Design review: a nanobody against a DUF4489 domain-containing protein

Target, a DUF4489 domain-containing protein from Bacillota: MNSLSKTHSKDDCEPSRKFHKECDVLLKCGNLGSATIPSYSTTPVTVTSLTVNTSRFQNPCTKLEFTSNIAVTAGATAGFTLSFQIFKICTNQLVAVPVGPSFNFNQPTGAAGTDAFTFFVCDCDSCFNDCCTYTVVVTPTGGAGSGSGIVTNATLAAIVVDNTSQCGC
Starting design, a nanobody numbered sequentially along the chain shown: QVQLVESGGGLVQAGGSLRLSCAASRSNIFILLMGWYRQAPGKQRELVADIGTYGRAKYADSVKGRFTIARDNAKNTAYLQMNSLKPEDTAVYYCNANYLSLPIVDLWGQGTQVTVSS

Folding the sequences together gives this model.
């Protein structure tokens, strides 16, 4: 009897005699999107989306990562401020719901410039819809005199793992 | 189906005040932008004011300083406080809102008459 060894040693190869779930991972990368934000705009716009099918996962947990460049045009005297929000709509849902918090980009008054802007959220909720579309919505939040800019090279990537936790998350 | 329920219009003397309300029929959706447009007889519909989820408001030049838009996100309701009303503010006021349903869906109310007498 060697059960008290740390063999597990080995952790080498887990014994196949036990029921063993595979460590499933899905990576999905979206296409590039863009959105032009004119001066004085209040209109929310979609910049990119990504559809993820998690039907092979029992308890999926999805990390969503957004990456972009934000180019701000010169002449913005009130600055340039955007709010980014990921939304999700799944099969059998009529309207999208937000996923995670909003993320703010702020370029104070000054010259034009281009910056990388990235954030991530996790979607590990217990509502199991197998096919969901995640959409990034950009809302201009600056005041009067706000400048213009372009969200370019915008893409959304998803990594899905099986969350084996028994908590009702 | 999401619908907009409007209230608060009517007849008022010049210099008076009115408060318009617009509520989405569902509270469990995320409304992105809410606002009012108005249309006087023989004229095109024009933006009066709008307000985003995060409180940024935009006003037509003709109403700045007199009108204030506000929003209660828990109730999906917007309010337009119209002060110092003038006869040229007489119009049908239409509530407008949008939400994401892939694509963004745009909603309009049936309109509320506002009449300002001299």
């Amino acid at each position: 009897m060697n059960s008290l060894s740390k063999t597990h040693s080995k952790d080498d190869c887990e014994p196949s005699r036990k029921f063993h779930k595979e460590c499933d991972v899905l990576l999905k990368c979206g296409n590039l999107g863009s959105a032009t934000i004119p001066s004085y705009s209040t209109t929310p716009v979609t910049v990119t989306s990504l559809t993820v099918n998690t039907s092979r996962f029992q308890n999926p947990c999805t990390k969503l990562e957004f990456t972009s460049n934000i180019a701000v045009t010169a002449g913005a005297t009130a600055g340039f401020t955007l709010s980014f929000q990921i939304f999700k709509i799944c099969t059998n849902q009529l309207v999208a719901v937000p996923v995670g918090p909003s993320f703010n980009f702020n370029q104070p008054t000054g010259a034009a410039g281009t910056d990388a802007f990235t954030f991530f959220v996790c979607d590990c909720d217990s509502c199991f819809n197998d096919c969901c579309t995640y959409t990034v919505v950009v809302t201009p939040t600056g005041g009067a005199g706000s400048g213009s800019g372009i969200v370019t090279n915008a893409t959304l990537a998803a990594i899905v793992v099986d969350n084996t936790s028994q908590c009702g998350c | 189906q999401v619908q907009l329920v409007e209230s608060g219009g009517g007849l008022v003397q010049a210099g008076g005040s009115l408060r318009l309300s617009c509520a989405a029929s569902r509270s469990n959706i995320f409304i992105l932008l809410m606002g009012w447009y108005r249309q006087a007889p023989g004229k095109q519909r024009e933006l009066v004011a709008d307000i985003g989820t995060y409180g940024r408001a935009k006003y037509a030049d003709s109403v700045k300083g007199r009108f204030t838009i506000a929003r209660d996100n828990a109730k999906n309701t917007a309010y337009l406080q119209m002060n110092s009303l003038k006869p040229e503010d007489t119009a049908v006021y239409y509530c407008n809102a949008n939400y994401l349903s892939l694509p963004i869906v745009d909603l309009w109310g049936q309109g509320t008459q506002v009449t300002v007498s001299s």

The interfaces were generated by a model and the effect of each edit was then predicted by scoring them, so structures and outcomes alike are computed, not measured.

1. The first step made two edits in CDR3 of the starting design, L100P/S101G. Neither Leu100 nor Ser101 could be assigned a contact, because the starting design had no reliably modelled placement on the target. The pair is predicted to be strongly beneficial, and it became the parent sequence. Pro100 now sat against the target's Phe87 and Ala96, while Gly101 came only marginally near Thr135. A nonpolar proline suits that nonpolar pair, but the edits were made together, so the gain cannot be divided between them.

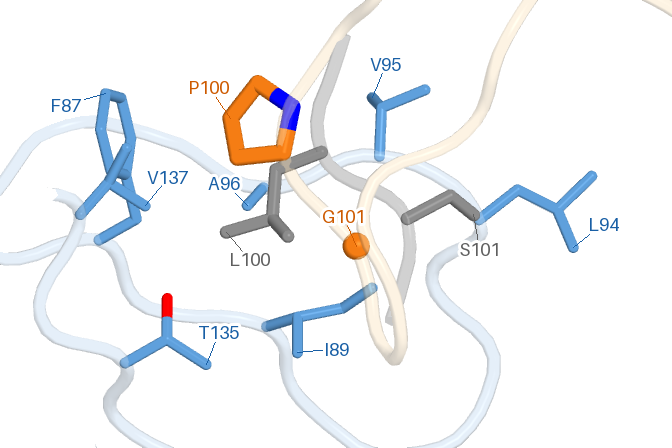
Close-up of L100P/S101G, with the old side chains gray, the new ones orange and the target's residues blue, showing Phe87, Ile89, Leu94, Val95, Ala96, Thr135 and Val137. Here and below, any dashes link polar atoms that lie close in one sampled model; the text counts only contacts that most of the models share.

2. The next step was G101W, at the CDR3 position that had just become glycine. Gly101 made only a slight contact with the target's Thr135. The tryptophan variant scores far below the parent sequence, so Gly101 was kept. This happened even though Trp101 was modelled against Ile89, Leu94, Val95 and Ala96, a largely nonpolar group. Those contacts do not explain the drop; one possibility is that so large a side chain is costly to accommodate here.

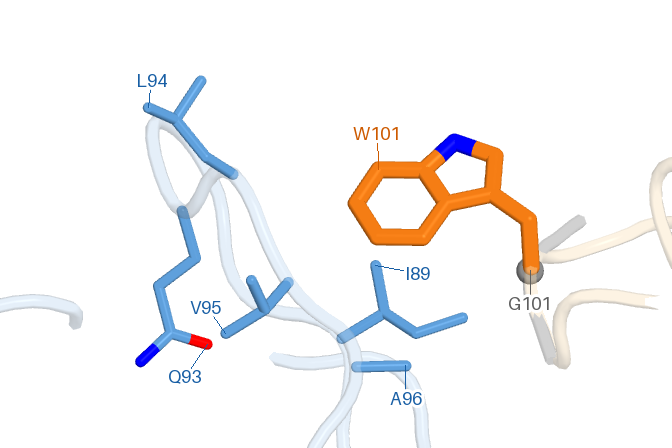
Close-up of G101W, with the target's Ile89, Gln93, Leu94, Val95 and Ala96 drawn.

3. Step three tested F30L in CDR1. Phe30 lay against the target's Phe87 and Pro98. With leucine, the design is predicted to bind more weakly, and the parent sequence stood. Leu30 still met Phe87 but no longer Pro98, and the binder's Leu32 lost its contact with Val137. Elsewhere, Pro100 gained a backbone-to-backbone hydrogen bond with Ala96, and Ile104 reached Val137. Leucine is smaller than phenylalanine and not aromatic, so it probably covers this patch less well.

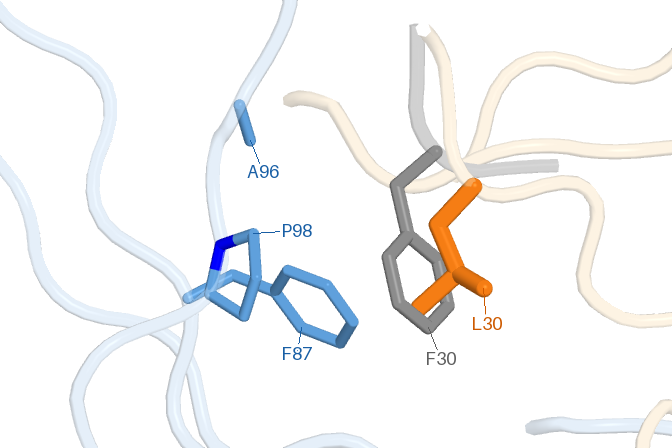
Close-up of F30L, with the target's Phe87, Ala96 and Pro98 drawn.

4. Y59M changed a CDR2 residue at the margin of the interface, where Tyr59 had only a faint contact with the target's Tyr40. The edit is predicted to be neutral and was not carried forward. Met59 touched Tyr40 just as lightly. The binder's Arg56 gained a side-chain hydrogen bond to the backbone of Thr141, with no visible benefit overall. A side chain that makes so little contact probably has little influence through its own chemistry.

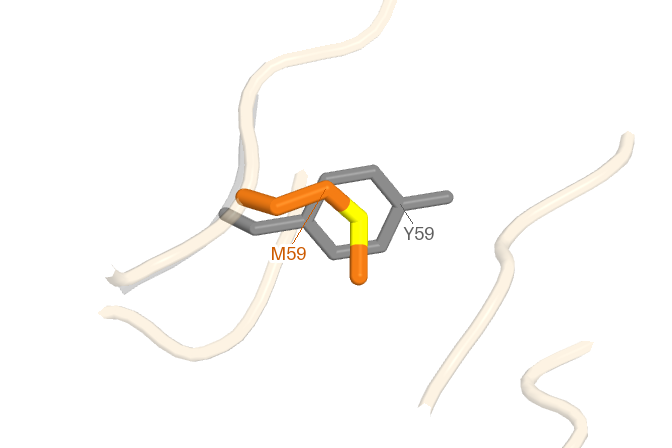
Close-up of Y59M, with no target residue close enough to be drawn.

5. In CDR3, I104L exchanged one nonpolar side chain for another of the same size. Ile104 rested against the target's Val45. The two versions score about level, and the parent sequence was retained. Leu104 met Pro44 and Val137 as well as Val45, and Arg56 again gained a hydrogen bond to the backbone of Thr141. The wider contact brought no predicted advantage, perhaps because the two residues are so alike in size and polarity.

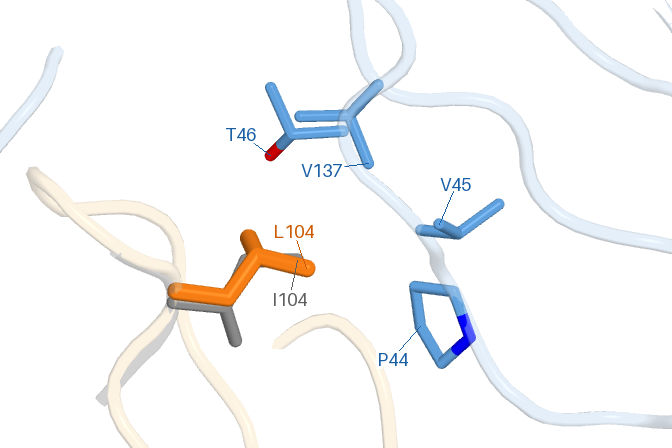
Close-up of I104L, with the target's Pro44, Val45, Thr46 and Val137 drawn.

6. L102M was also in CDR3. Leu102 sat against the target's Ile89 and Thr133, two strand residues. The methionine variant scores below the parent sequence and was set aside. Met102 kept Thr133 and added Thr135, but lost Ile89. The Arg56 bond to the Thr141 backbone and a contact between Ile104 and Val137 also appeared, without rescuing the result. Losing the nonpolar contact with Ile89 is a plausible reason.

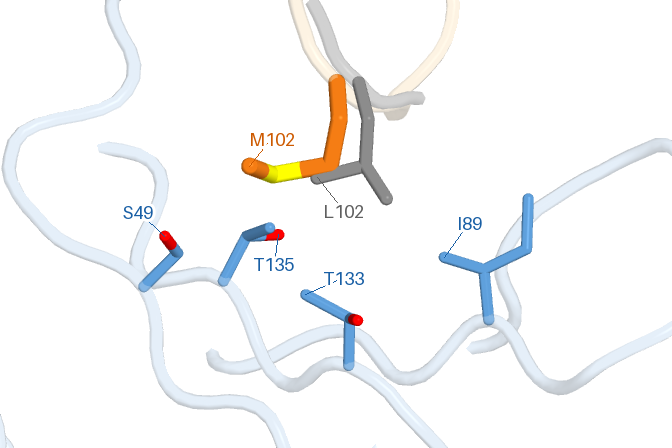
Close-up of L102M, with the target's Ser49, Ile89, Thr133 and Thr135 drawn.

7. R56Y replaced a charged CDR2 side chain with an aromatic one. Arg56 lay against the target's Thr141 and Gly142, both in a loop. The edit is predicted to be beneficial, and Tyr56 entered the parent sequence. The new side chain held on to Thr141 but not Gly142, while the backbone of the neighboring Tyr59 gained a hydrogen bond to Tyr40. These modest changes do not clearly account for the improvement.

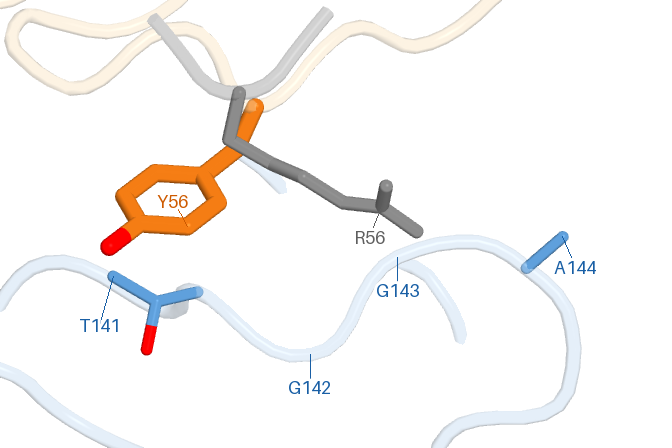
Close-up of R56Y, with the target's Thr141, Gly142, Gly143 and Ala144 drawn.

8. L102R brought a long, positively charged side chain to position 102, where leucine still met the target's Ile89 and Thr133. It is predicted to be deleterious, and Leu102 stayed. Arg102 formed a hydrogen bond to Thr133 and kept its contact there, but Ile89 was lost; Pro100 also gained a backbone-to-backbone hydrogen bond with Ala96. The added polar bond may not have made up for the missing nonpolar contact.

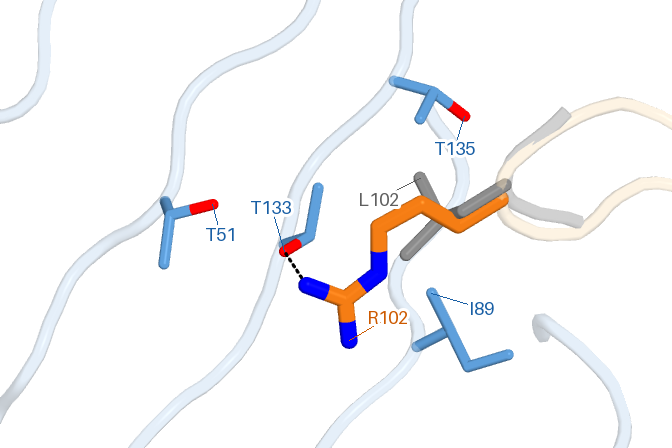
Close-up of L102R, with the target's Thr51, Ile89, Thr133 and Thr135 drawn.

9. G52N gave a side chain to a CDR2 position that had none. Gly52 made no steady contact with the target. With asparagine the design is predicted to bind more tightly, and the edit was carried forward. The Asn52 side chain made hydrogen bonds to the backbone of Thr42 and Pro140 and lay against Thr139, while the binder's Tyr54 gained contacts with Ser102 and Thr139. A small polar side chain can hydrogen-bond to exposed backbone, as glycine's lone hydrogen cannot, which probably helped.

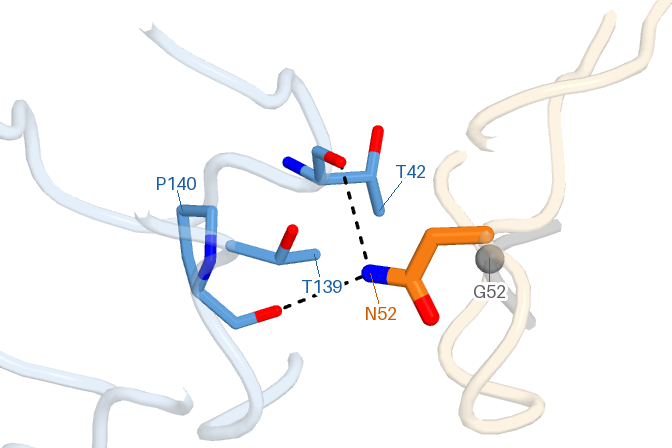
Close-up of G52N, with the target's Thr42, Thr139 and Pro140 drawn.

10. Y56R put arginine back at position 56, now alongside Asn52. Tyr56 hydrogen-bonded to the backbone of the target's Thr141 and touched Thr141 and Gly142. This time the exchange is predicted to be neutral, and tyrosine remained. Arg56 bonded to the backbone of Ser41 and Thr141 and touched Thr42, Pro140, Thr141 and Gly145. Leu102 also reached Thr135, but Lys58 lost its contact with Tyr40, and Tyr59 its backbone bond there. These gains and losses may roughly cancel.

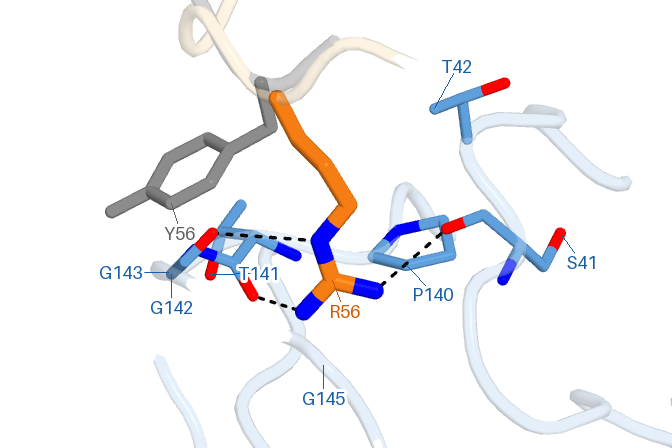
Close-up of Y56R, with the target's Ser41, Thr42, Pro140, Thr141, Gly142, Gly143 and Gly145 drawn.

11. L102R was tried again on the updated parent sequence, in which Leu102 still met the target's Ile89 and Thr133. Here it scores about the same as the parent, which was left unchanged. Arg102 bonded to Thr133 and, unlike in its earlier trial, stayed in contact with Ile89; the backbone bond between Pro100 and Ala96 appeared once more. Keeping Ile89 covered may be why the penalty disappeared.

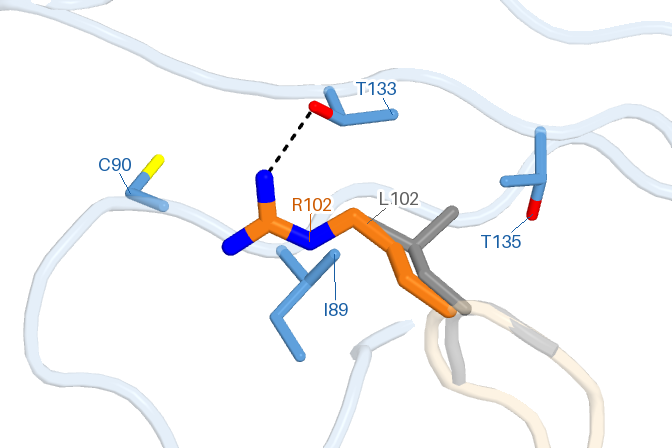
Close-up of L102R on the updated parent sequence, with the target's Ile89, Cys90, Thr133 and Thr135 drawn.

12. Y56R/A57T joined two neighboring CDR2 edits. Tyr56 held the target's Thr141 and Gly142 as before, and Ala57 just grazed Tyr40 and Thr42. The pair is predicted to be neutral and was not adopted. Arg56 bonded to the backbone of Ser41, Thr141 and Gly143 and touched Thr42, Pro140 and Thr141, while Thr57 only brushed Thr42. Against this, Tyr54 lost Ser102, Lys58 lost Tyr40, and the Tyr59 backbone bond to Tyr40 went too. Again, new polar contacts seem to have been offset by losses nearby.

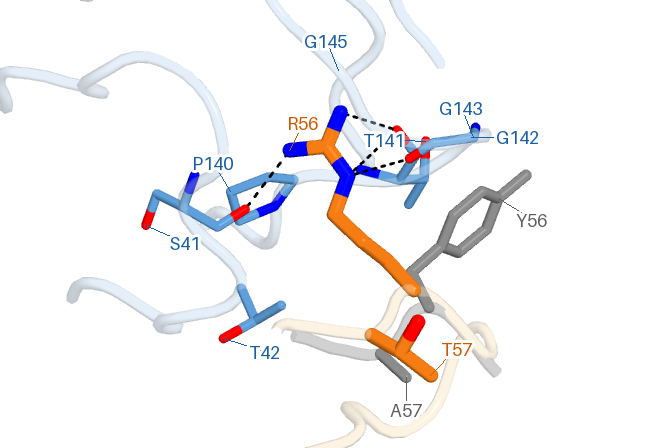
Close-up of Y56R/A57T, with the target's Ser41, Thr42, Pro140, Thr141, Gly142, Gly143 and Gly145 drawn.

13. N98L replaced a polar CDR3 residue with a nonpolar one. Asn98 had a marginal contact with the target's Pro44. The change makes no real difference to the prediction, and Asn98 was kept. Leu98 settled more fully against Pro44, as expected for two nonpolar side chains, yet that contact alone did not lift the design.

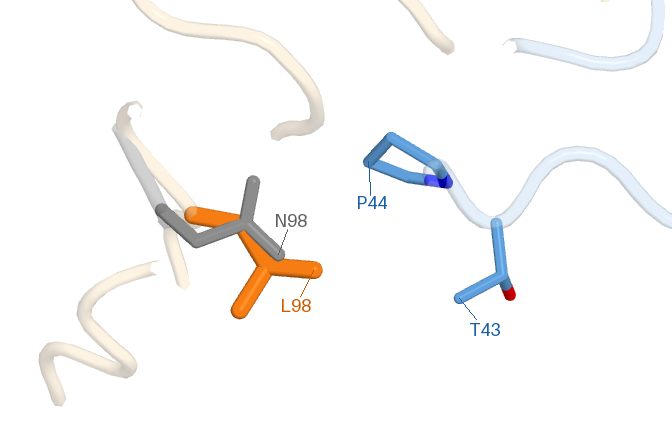
Close-up of N98L, with the target's Thr43 and Pro44 drawn.

14. A57T was then tested alone. Ala57 lightly touched the target's Tyr40 and Thr42. By itself the edit is predicted to be neutral, and alanine stayed. Thr57 touched the same two residues just as lightly, while Tyr54 lost its contact with Ser102. Threonine is only slightly larger than alanine, which fits the small effect.

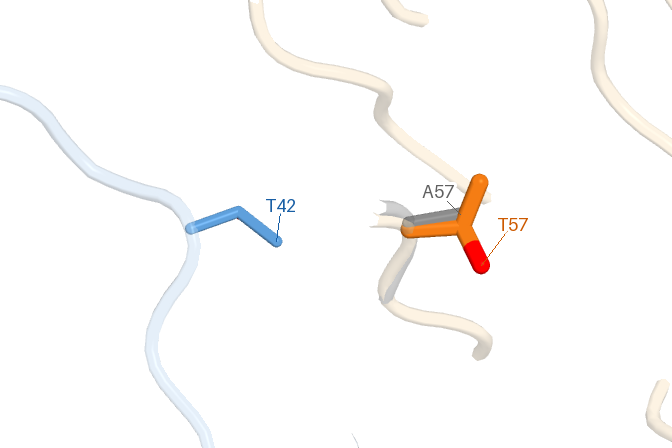
Close-up of A57T, with the target's Thr42 drawn.

15. L32V shortened a nonpolar side chain in CDR1. Leu32 lay against the target's Pro44, Phe87 and Val137. The valine variant is predicted to bind more weakly, and Leu32 was retained. Val32 kept Pro44 and picked up Thr139 but lost Phe87 and Val137, and the Asn52 bond to the Thr42 backbone also disappeared. Valine is smaller, so it probably fills this nonpolar patch less completely.

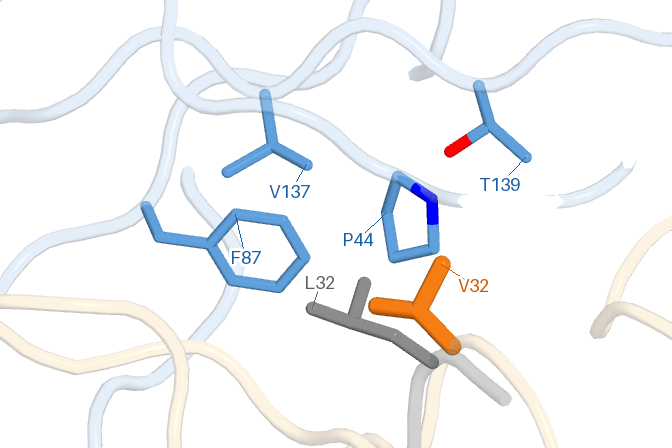
Close-up of L32V, with the target's Pro44, Phe87, Val137 and Thr139 drawn.

The best design overall is the parent sequence left by step nine, which carries G52N, R56Y, L100P and S101G. It scores far above the starting design, and its interface is modelled with confidence.

Final design: QVQLVESGGGLVQAGGSLRLSCAASRSNIFILLMGWYRQAPGKQRELVADINTYGYAKYADSVKGRFTIARDNAKNTAYLQMNSLKPEDTAVYYCNANYPGLPIVDLWGQGTQVTVSS

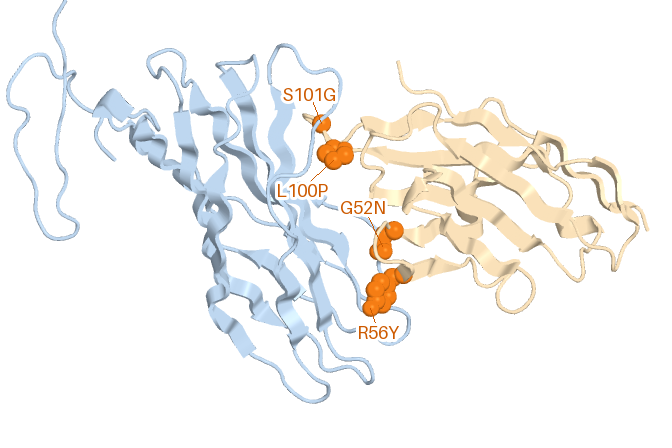
The whole final complex, with the target in pale blue, the binder in pale orange and the side chains that differ from the start as orange spheres.

What this target seems to want is a nonpolar center with polar contacts along one side. For the center, the predictions favor phenylalanine at 30, against the target's Phe87 and Pro98, and leucine at 32, against Pro44, Phe87 and Val137; a smaller side chain scored lower at each. At 102 they favor leucine touching Ile89 and Thr133. Both variants that lost Ile89 scored lower, while an arginine that kept it was neutral. Position 104 accepts isoleucine or leucine.

In CDR2, the predictions favor a small polar side chain at 52 that can bond to the backbone of Thr42 and Pro140. At 56, tyrosine beat arginine before Asn52 was present but only matched it afterward, so that preference is weak. Positions 57, 59 and 98 tolerated the changes tried. Asp50 and Tyr54 also form modelled hydrogen bonds, to Thr42 and Ser83, but neither was varied, so their importance is untested.

Pro100 and Gly101 are best kept together, since their separate shares of the first gain are unknown. The clearest thing to avoid is tryptophan at 101. More broadly, extra contacts did not reliably mean a better prediction, so a new side chain should be judged also by what its neighbors lose.